# Fitting an antibody to the aromatic face of CspD

How does an antibody grip a surface where exposed aromatic rings lie among charged side chains? The rings offer hydrophobic packing, but the charges beside them need water or a partner. That was the problem posed by the cold shock-like protein CspD from Pseudomonadota. Every structure and binding effect here was predicted, and none was measured.

Target: MPTGTVKWFNNAKGFGFILPEGGGEDLFAHYSSVEMDGYRTLKAGQPVSFDIEQGDKGLHAKHIRVLKTPASADDSESQDNEKAPNLEDHLITES

Starting antibody Fv: VH: QVQLQESGGDLVKPGGSLRLSCAASGFTNQLSIPNWVRQAPGKGLEWLSSIDEMIGIINYADSVKGRFTISRDNAKNSLYLQMNSLRAEDTAVYYCAREVVEKSENNEEVYWGQGTLVTVSS VL: QSALTQPPSASGSPGQSVTISCTGTSSDVEGLDYVSWYQQHPGKAPKLMIYEVSKRPSGVPDRFSGSKSGNTASLTVSGLQAEDEADYFCSSDINGKYVVFGGGTKLTVL

Predicted starting complex, target first:
């Protein structure tokens, strides 16, 4: 299962990029490809697992899952961001 | 150099249809999100629709949902807006705008065309 | 349907600073972390001046600056020049699904 770290994610726009473990091309990450309950979002620095798909303009991460932090180090914000902008549109991932 | 050019604006009667085009040049292999935005005479900007080129997700403003359809032709590097069931309140200058996405950080570059005028009048 | 509220007008003399506000509803607070500002001269397309609250695209002079406090984003234009006379719009993306613009502020240089 490929893994990596979220490089950045813009919650307002609903997309960002993932740094794959071991290097290589950054992966495009759209909120609709994030598997979680409630509001689908990511944060910079989160460890994630995913499948890789080749898109027309680069690699995409699909079936993105946030991994639990392996340490009890100061994880001040391991938030599934269920309440960021309080708008239902993001909670409904219809194309 | 990046250029966007809208075309297809015209005078149409209420209930009519019109198709707008936006030709793009200078966008080689960039990740982008094309948008349609309109501005009624003397009024502010209203976002209408976007298509995410990366995964093809399409969104519409409530004011046009069900009446307007965004589409693209990648071979021609063109964006389209099919407008049906036009109303007087759809009278506006219509802009295409293309947001460029940068992998290295969350940067925003947005390019605009010059606009094309649509008038809906009896 | 969202509301970004701007004053309809603002003014200043050459060399002064003017600040234009953009206030969201309480439900738009996260969207204000990614607010953009556009300048529009009459008959012209909008031009992006600020993105992500305070970042300037290449070619935008540093006398244009942005900030945010609570539910209000602000555009400050310092060292006002005649060419700064234009309409200014804030905007925000909401939930990756739609974009909202403020109603616009007409800046007059006296």
């Amino acid at each position: 299962m490929p893994t990596g770290t979220v490089k950045w994610f813009n919650n307002a726009k609903g997309f960002g990029f993932i740094l794959p473990e071991g290097g290589g091309e950054d992966l495009f990450a759209h909120y609709s490809s994030v598997e979680m309950d409630g509001y689908r979002t990511l944060k910079a620095g989160q460890p994630v697992s995913f499948d890789i798909e080749q898109g027309d303009k680069g690699l995409h991460a699909k079936h993105i899952r946030v991994l639990k932090t392996p340490a009890s180090a100061d994880d001040s914000e391991s938030q599934d961001n269920e309440k960021a902008p309080n708008l239902e549109d993001h909670l409904i991932t219809e194309s | 150099q990046v250029q966007l050019q809208e075309s297809g604006g015209d005078l149409v009667k209420p209930g009519g249809s019109l198709r707008l085009s936006c030709a793009a040049s200078g966008f080689t292999n960039q990740l982008s999100i094309p948008n349609w935005v309109r501005q009624a005479p003397g009024k502010g900007l209203e976002w209408l629709s976007s298509i995410d080129e990366m995964i093809g997700i399409i969104n519409y403003a409530d004011s046009v949902k069900g009446r307007f359809t965004i589409s693209r032709d990648n071979a021609k590097n063109s964006l389209y807006l099919q407008m049906n069931s036009l109303r007087a309140e759809d009278t506006a200058v219509y802009y295409c705008a293309r947001e460029v996405v940068e992998k290295s950080e969350n940067n925003e570059e947005v390019y605009w065309g010059q606009g094309t005028l649509v008038t809906v009048s009896s | 349907q969202s509301a970004l509220t701007q004053p309809p007008s603002a003014s200043g003399s050459p060399g002064q600073s003017v600040t234009i506000s953009c206030t969201g509803t309480s439900s738009d607070v996260e969207g204000l972390d990614y607010v953009s500002w556009y300048q529009q001269h009459p008959g012209k397309a909008p031009k992006l001046m600020i993105y992500e609250v305070s970042k300037r695209p290449s070619g935008v002079p540093d006398r244009f600056s942005g900030s945010k406090s609570g539910n209000t984003a602000s555009l400050t234009v310092s060292g006002l020049q005649a060419e700064d006379e234009a309409d200014y719009f804030c905007s925000s993306d909401i939930n990756g699904k739609y974009v909202v613009f403020g109603g616009g502020t007409k800046l007059t240089v006296l």

Numbering runs sequentially along each chain, not by an antibody scheme. Antibody residues are marked heavy-chain or light-chain, and all others belong to CspD. The starting Fv served as the first lead.

## Polar contacts around the rings

We began with heavy-chain E53->W + light-chain S27->I + Y34->I + K97->E. The glutamate had formed a salt bridge with K57, the serine had grazed P85, the tyrosine had covered N10 and A12, and the lysine had hydrogen-bonded to the D89 backbone. In silico, affinity fell sharply. No reliable pose emerged, so the lost salt bridge was only one suspect.

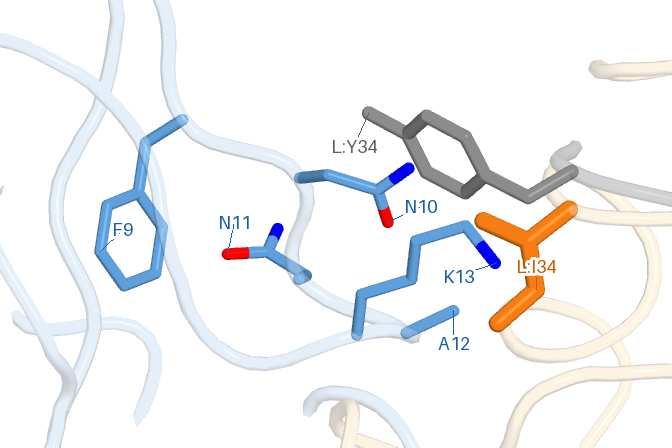
Light-chain Y34->I laid onto the earlier pose near N10 and A12, with the old side chain gray, the new one orange and target residues blue. Only one of the repeated predictions is pictured each time, with dashes for its possible hydrogen bonds; the discussion ignores those that don't recur across predictions.

Next came heavy-chain E53->F + I55->V + light-chain S27->D + K97->R, revisiting three of those positions and shortening an isoleucine that lay against F28, H30 and H60. This variant was predicted to bind more weakly than the current lead. Its placement was uncertain, though it too had given up the charge facing K57.

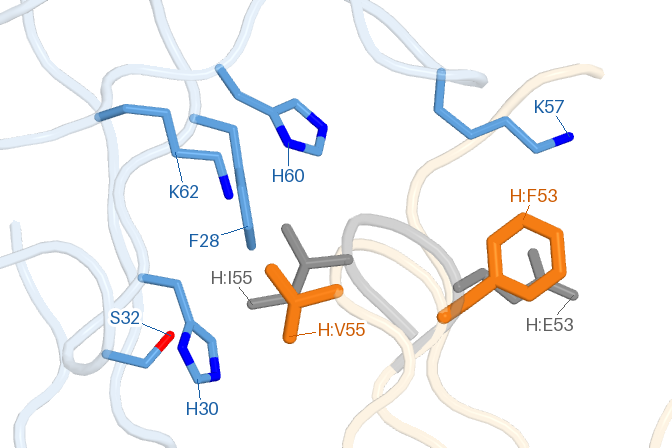
Heavy-chain I55->V + E53->F beside F28, H30, K57 and H60.

Heavy-chain N106->D + light-chain E30->Y + I94->F + G96->I replaced an asparagine touching W8 and N10, a glutamate on P85, an isoleucine grazing A12, and a glycine sharing a backbone hydrogen bond with A12. Predicted binding was worse than that of the current lead. Without a dependable structure, the cause stayed open.

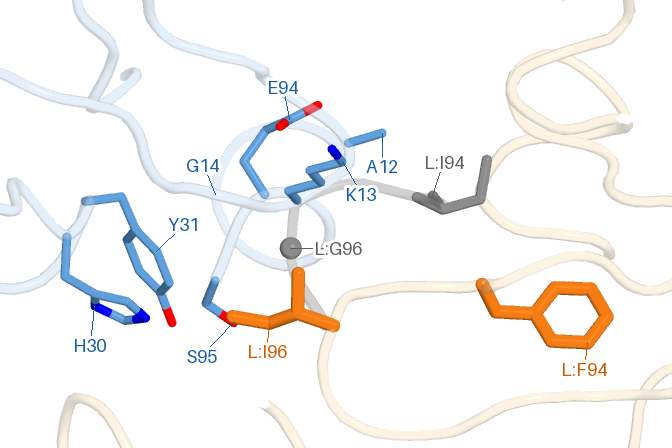
Light-chain G96->I + I94->F near A12, K13, G14 and Y31.

Then we came to heavy-chain S104->Y + N106->R + light-chain N95->L. The serine had skimmed K7 and W8, the first asparagine had hydrogen-bonded to N10, and the second to Y39 and H90. The result was modelled as a looser binder. Lost hydrogen bonds may have contributed, but the pose was too uncertain to tell.

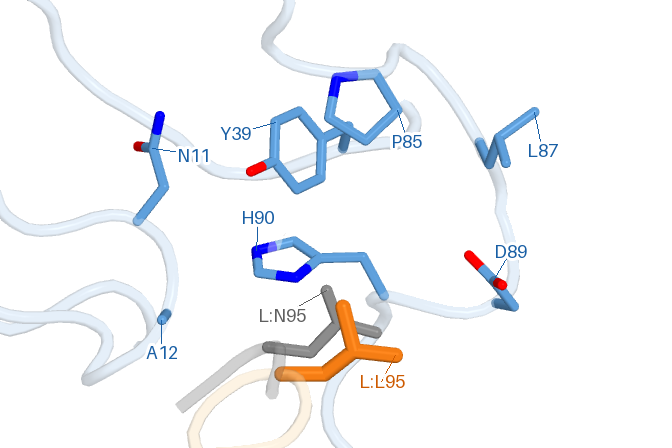
Light-chain N95->L near Y39, D89 and H90.

Heavy-chain K103->G + N106->D + light-chain G96->N + K97->R removed a CDR-H3 lysine that lay on F17, paired with E25 and bonded through its backbone to K7 and W8. The other three had hydrogen-bonded to N10, A12 and D89, respectively. Together they left predicted binding about unchanged, and the starting design stayed.

In a shifted pose, the glycine hardly reached F17, the aspartate kept only W8, and the arginine sat near the like-charged K13. New hydrogen bonds, from light-chain N96 to Y39 and heavy-chain D52 to H30, perhaps compensated.

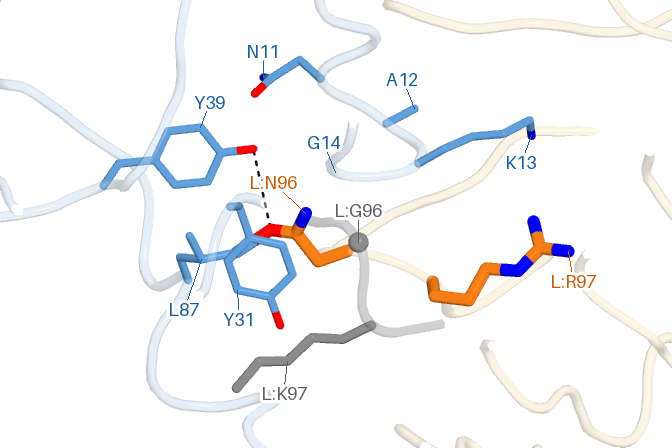
Light-chain G96->N + K97->R near A12, K13 and Y39.

## The aromatic face and its neighbouring loop

Heavy-chain Q30->D + G56->D + V101->W + S104->D altered all three heavy-chain loops. The glutamine's backbone had bonded to K57, the glycine had no steady partner, the valine had rested on F15 and F17, and the serine had skimmed K7 and W8. In silico, affinity rose greatly, and this variant became the current lead.

The tryptophan spanned W8, K13 and F15, heavy-chain D104 formed a salt bridge with K7, and heavy-chain L31 gained F15 and F28 as the pose moved. Broader packing and the new ion pair plausibly outweighed the lost backbone bond and several like-charge approaches, including heavy-chain D56 near the target's D56.

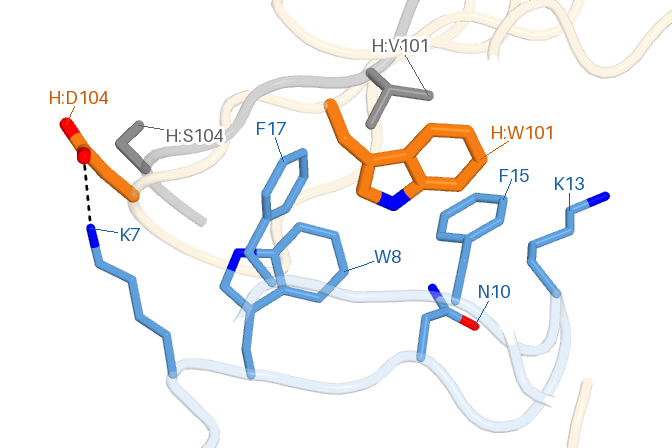
Heavy-chain V101->W + S104->D against K7, W8, K13 and F15.

On that background came heavy-chain D30->M + light-chain E30->Y + Y34->L + K97->N. Only the tyrosine, lying against N11 and A12, had made substantial contact. This variant was predicted to bind far more weakly than the current lead. The leucine reached only A12 and the other newcomers found no steady partner, suggesting that the lost ring mattered.

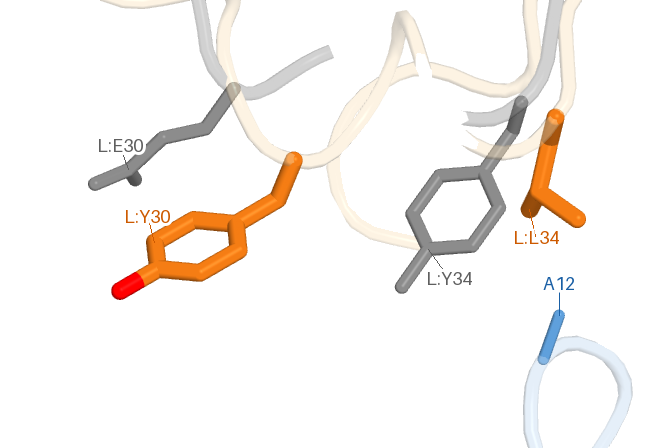
Light-chain Y34->L + E30->Y with A12, the old binder laid onto the new pose.

Heavy-chain L31->V + light-chain N95->D + G96->N shortened the leucine on F15, F17 and F28 and changed two CDR-L3 residues that by now only brushed A12, D89 and H90. Predicted binding was far better, making this the current lead.

The valine kept all three rings, while the aspartate made only glancing contact. Light-chain N96 hydrogen-bonded to the backbone of N11 and A12 and nestled against K13, G14 and Y31. An amide suits exposed backbone, which may explain the gain. Yet the same substitution had faced Y39 in an earlier variant that brought no improvement, so context probably mattered.

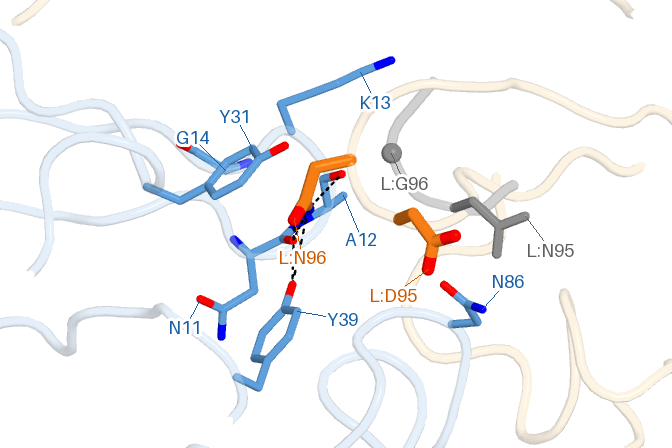
Light-chain G96->N + N95->D beside N11, A12, K13, G14 and Y31.

Heavy-chain D52->L + M54->I + W101->F + E105->P followed. The two acids had grazed H30 and W8, the methionine had touched F28 and K57, and the tryptophan had spanned W8, K13 and F15. The result was modelled as about as tight a binder as the current lead, and was not kept. The smaller ring lost W8 and the isoleucine lost K57, but the leucine gained F15, possibly part of an even trade.

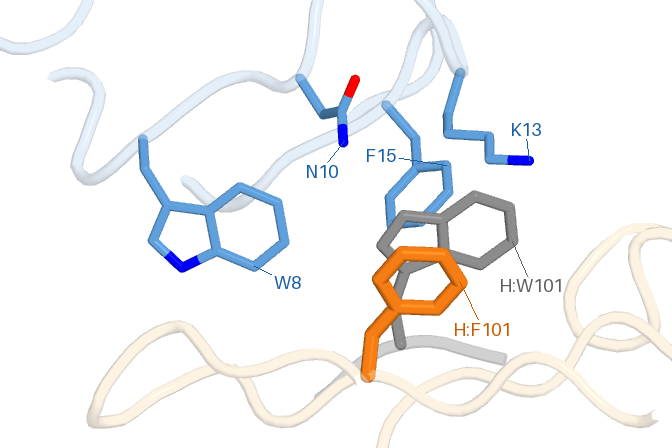
Heavy-chain W101->F near W8, K13 and F15.

## The light-chain edge and the target's tail

Light-chain V29->A + E30->R + Y34->F changed a valine grazing N86, an unengaged glutamate, and the tyrosine on N11, A12 and P85. These substitutions left predicted binding essentially unchanged, so the lead stood. The arginine reached Y39, and the phenylalanine still covered N11 and A12, suggesting that the hydroxyl was dispensable.

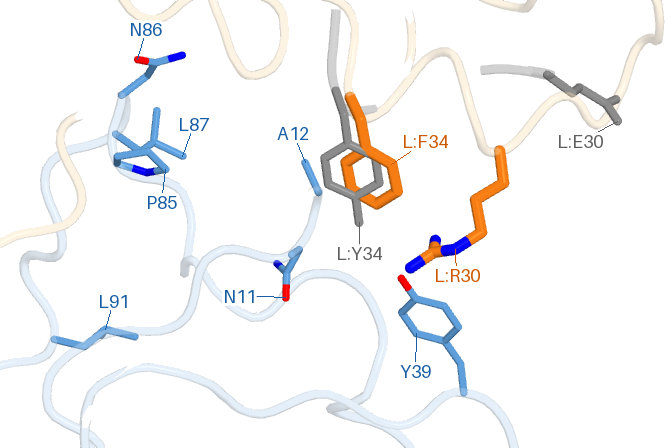
Light-chain Y34->F + E30->R near N11, A12, Y39 and P85.

Heavy-chain M54->I + light-chain L32->I + Y34->F + N96->G replaced the methionine on F28 and K57, a leucine without steady contacts, that same tyrosine, and the asparagine holding the N11 and A12 backbone. In silico, affinity dropped. The glycine merely brushed A12 and D89. Since the methionine and tyrosine substitutions had each appeared in neutral variants, the missing amide was the likeliest cause.

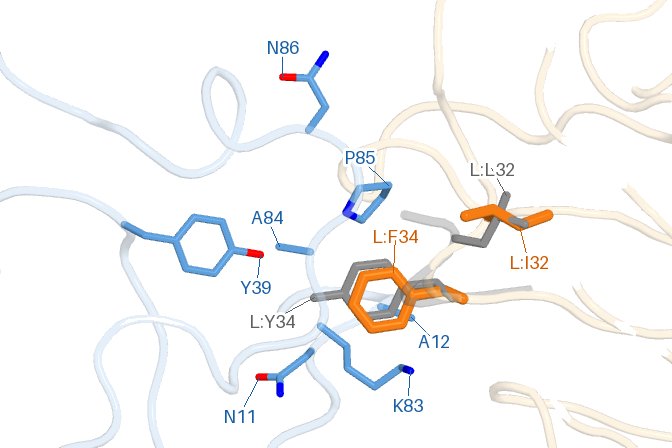
Light-chain Y34->F + L32->I near N11, A12 and A84.

Heavy-chain E108->I + light-chain E30->R + Y34->F exchanged two unengaged glutamates and, again, the tyrosine on N11, A12 and P85. This variant was predicted to bind about as strongly as the current lead, which stayed. The ring kept N11 and A12, while the arginine now lay on P85, apparently having no fixed partner.

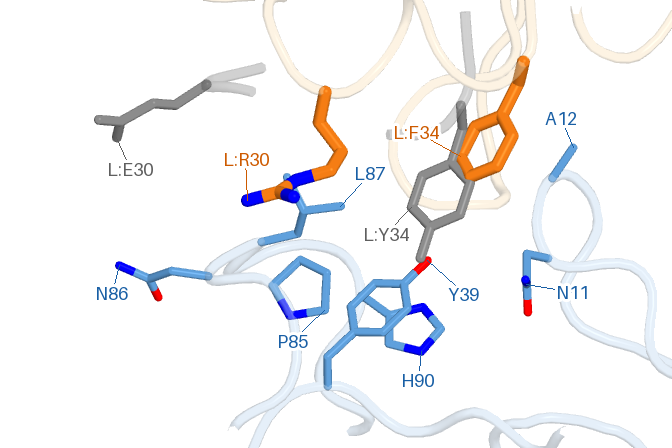
Light-chain Y34->F + E30->R beside N11, A12 and P85.

## Where CDR-H1 and CDR-L1 meet the target

Heavy-chain V31->Y + light-chain D33->S + Y34->K changed the valine on the three phenylalanines, an aspartate on P85, and the tyrosine over N11 and A12. Predicted binding was far worse than that of the current lead. The new tyrosine missed F17, the serine lost P85, the lysine touched only A12, and light-chain N96 lost its hydrogen bonds to the backbone. Extra bulk on one side and a missing ring on the other may have unseated the antibody.

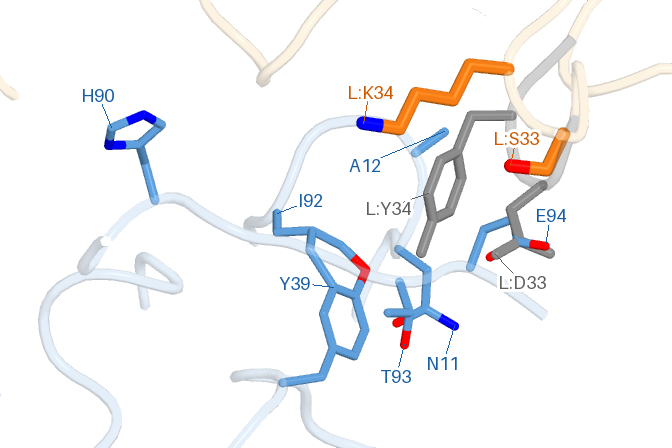
Light-chain Y34->K + D33->S near N11, A12 and Y39.

Heavy-chain V31->I + K103->H + light-chain Y34->V revisited that valine and tyrosine, along with the lysine lying on F17 and D26 and backbone-bonded to K7 and W8. The result was modelled as a looser binder. The isoleucine kept all three rings, and the histidine traded the bond to K7 for one to D26. Light-chain V34 reached only A12, again pointing to the missing ring without isolating it.

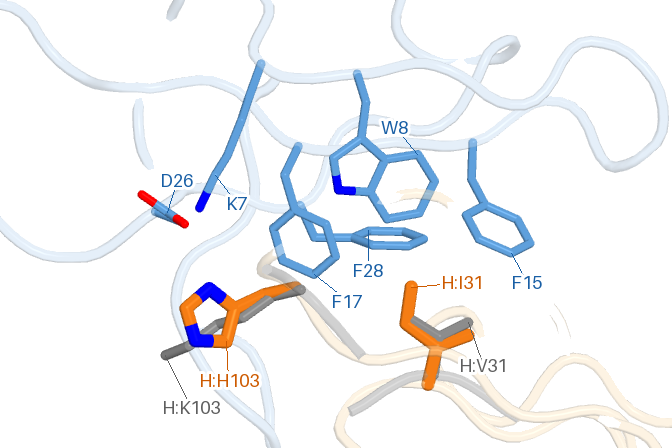
Heavy-chain K103->H + V31->I among W8, F15, F17, D26 and F28.

Heavy-chain E102->D + light-chain G31->F + L32->V + E52->Q involved two glutamates grazing W8 and N10, and two residues without steady partners. The set left predicted binding much the same and was not adopted. The phenylalanine found K83, a contact perhaps too peripheral to help.

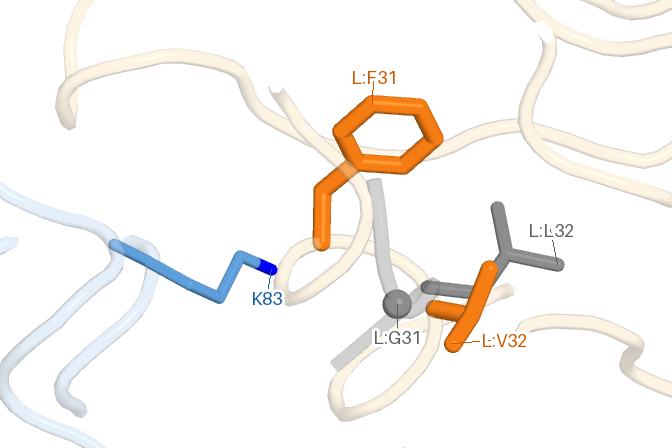
Light-chain G31->F + L32->V with K83, the old binder laid onto the new pose.

Light-chain D33->F + Y34->W + V53->T + D95->G replaced the aspartate on P85, the tyrosine on N11, A12 and P85, an unengaged valine, and an aspartate skimming Y31 and N86. In silico, affinity hardly moved, and the lead remained. The P85 contacts disappeared, but the tryptophan covered N11 and A12, suggesting that another aromatic side chain could serve.

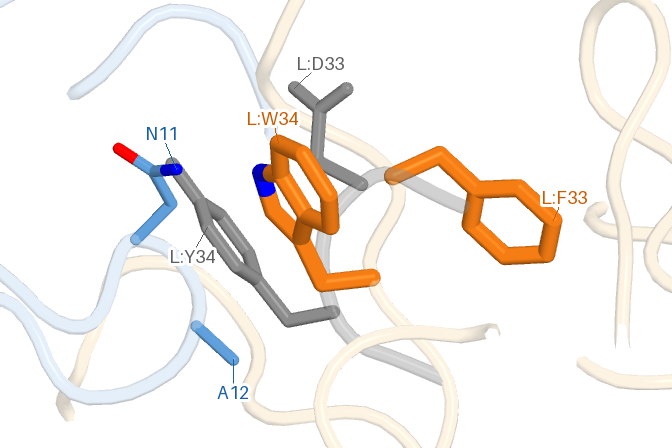
Light-chain Y34->W + D33->F with N11 and A12, the old binder laid onto the new pose.

## The whole interface

The best design carried heavy-chain Q30->D + L31->V + G56->D + V101->W + S104->D + light-chain N95->D + G96->N. Its interface was confidently modelled, and it was predicted to bind far better than the start.

Final design: VH: QVQLQESGGDLVKPGGSLRLSCAASGFTNDVSIPNWVRQAPGKGLEWLSSIDEMIDIINYADSVKGRFTISRDNAKNSLYLQMNSLRAEDTAVYYCAREVWEKDENNEEVYWGQGTLVTVSS VL: QSALTQPPSASGSPGQSVTISCTGTSSDVEGLDYVSWYQQHPGKAPKLMIYEVSKRPSGVPDRFSGSKSGNTASLTVSGLQAEDEADYFCSSDIDNKYVVFGGGTKLTVL

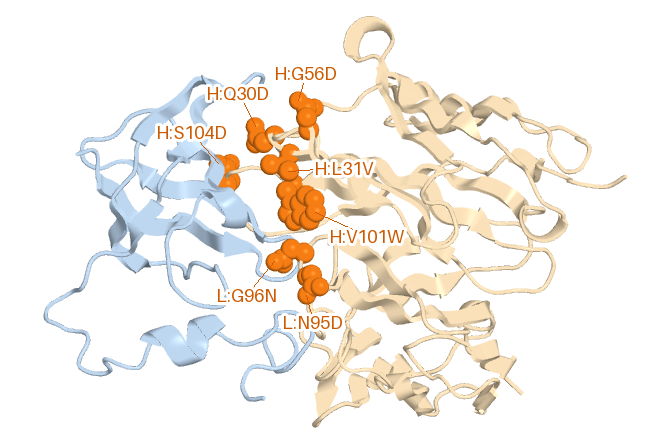
The final complex, with CspD pale blue, the antibody pale orange and side chains that differ from the start as orange spheres.

So what did this target want? Substitutions always came in groups, so each preference was an inference. On the aromatic face, the predictions favored a compact aliphatic residue at heavy-chain 31 against F15, F17 and F28, and an aromatic ring at heavy-chain 101 against K13 and F15, with tryptophan also reaching W8. Hydrophobic heavy-chain 54 and 55 covered F28 and H30, while heavy-chain K103 and N106 supplied hydrogen bonds along the W8 strand. Acids met the flanking lysines, with heavy-chain D104 at K7, and heavy-chain E99 and light-chain D93 at K13.

At the N11 and A12 loop, the predictions favored asparagine at light-chain 96, placed to reach the backbone, and an aromatic residue at light-chain 34. Every variant without that ring fared worse. They also cautioned against tyrosine at heavy-chain 31 and, less certainly, aromatics at heavy-chain 53. Extra contacts with the target's tail brought no evident reward.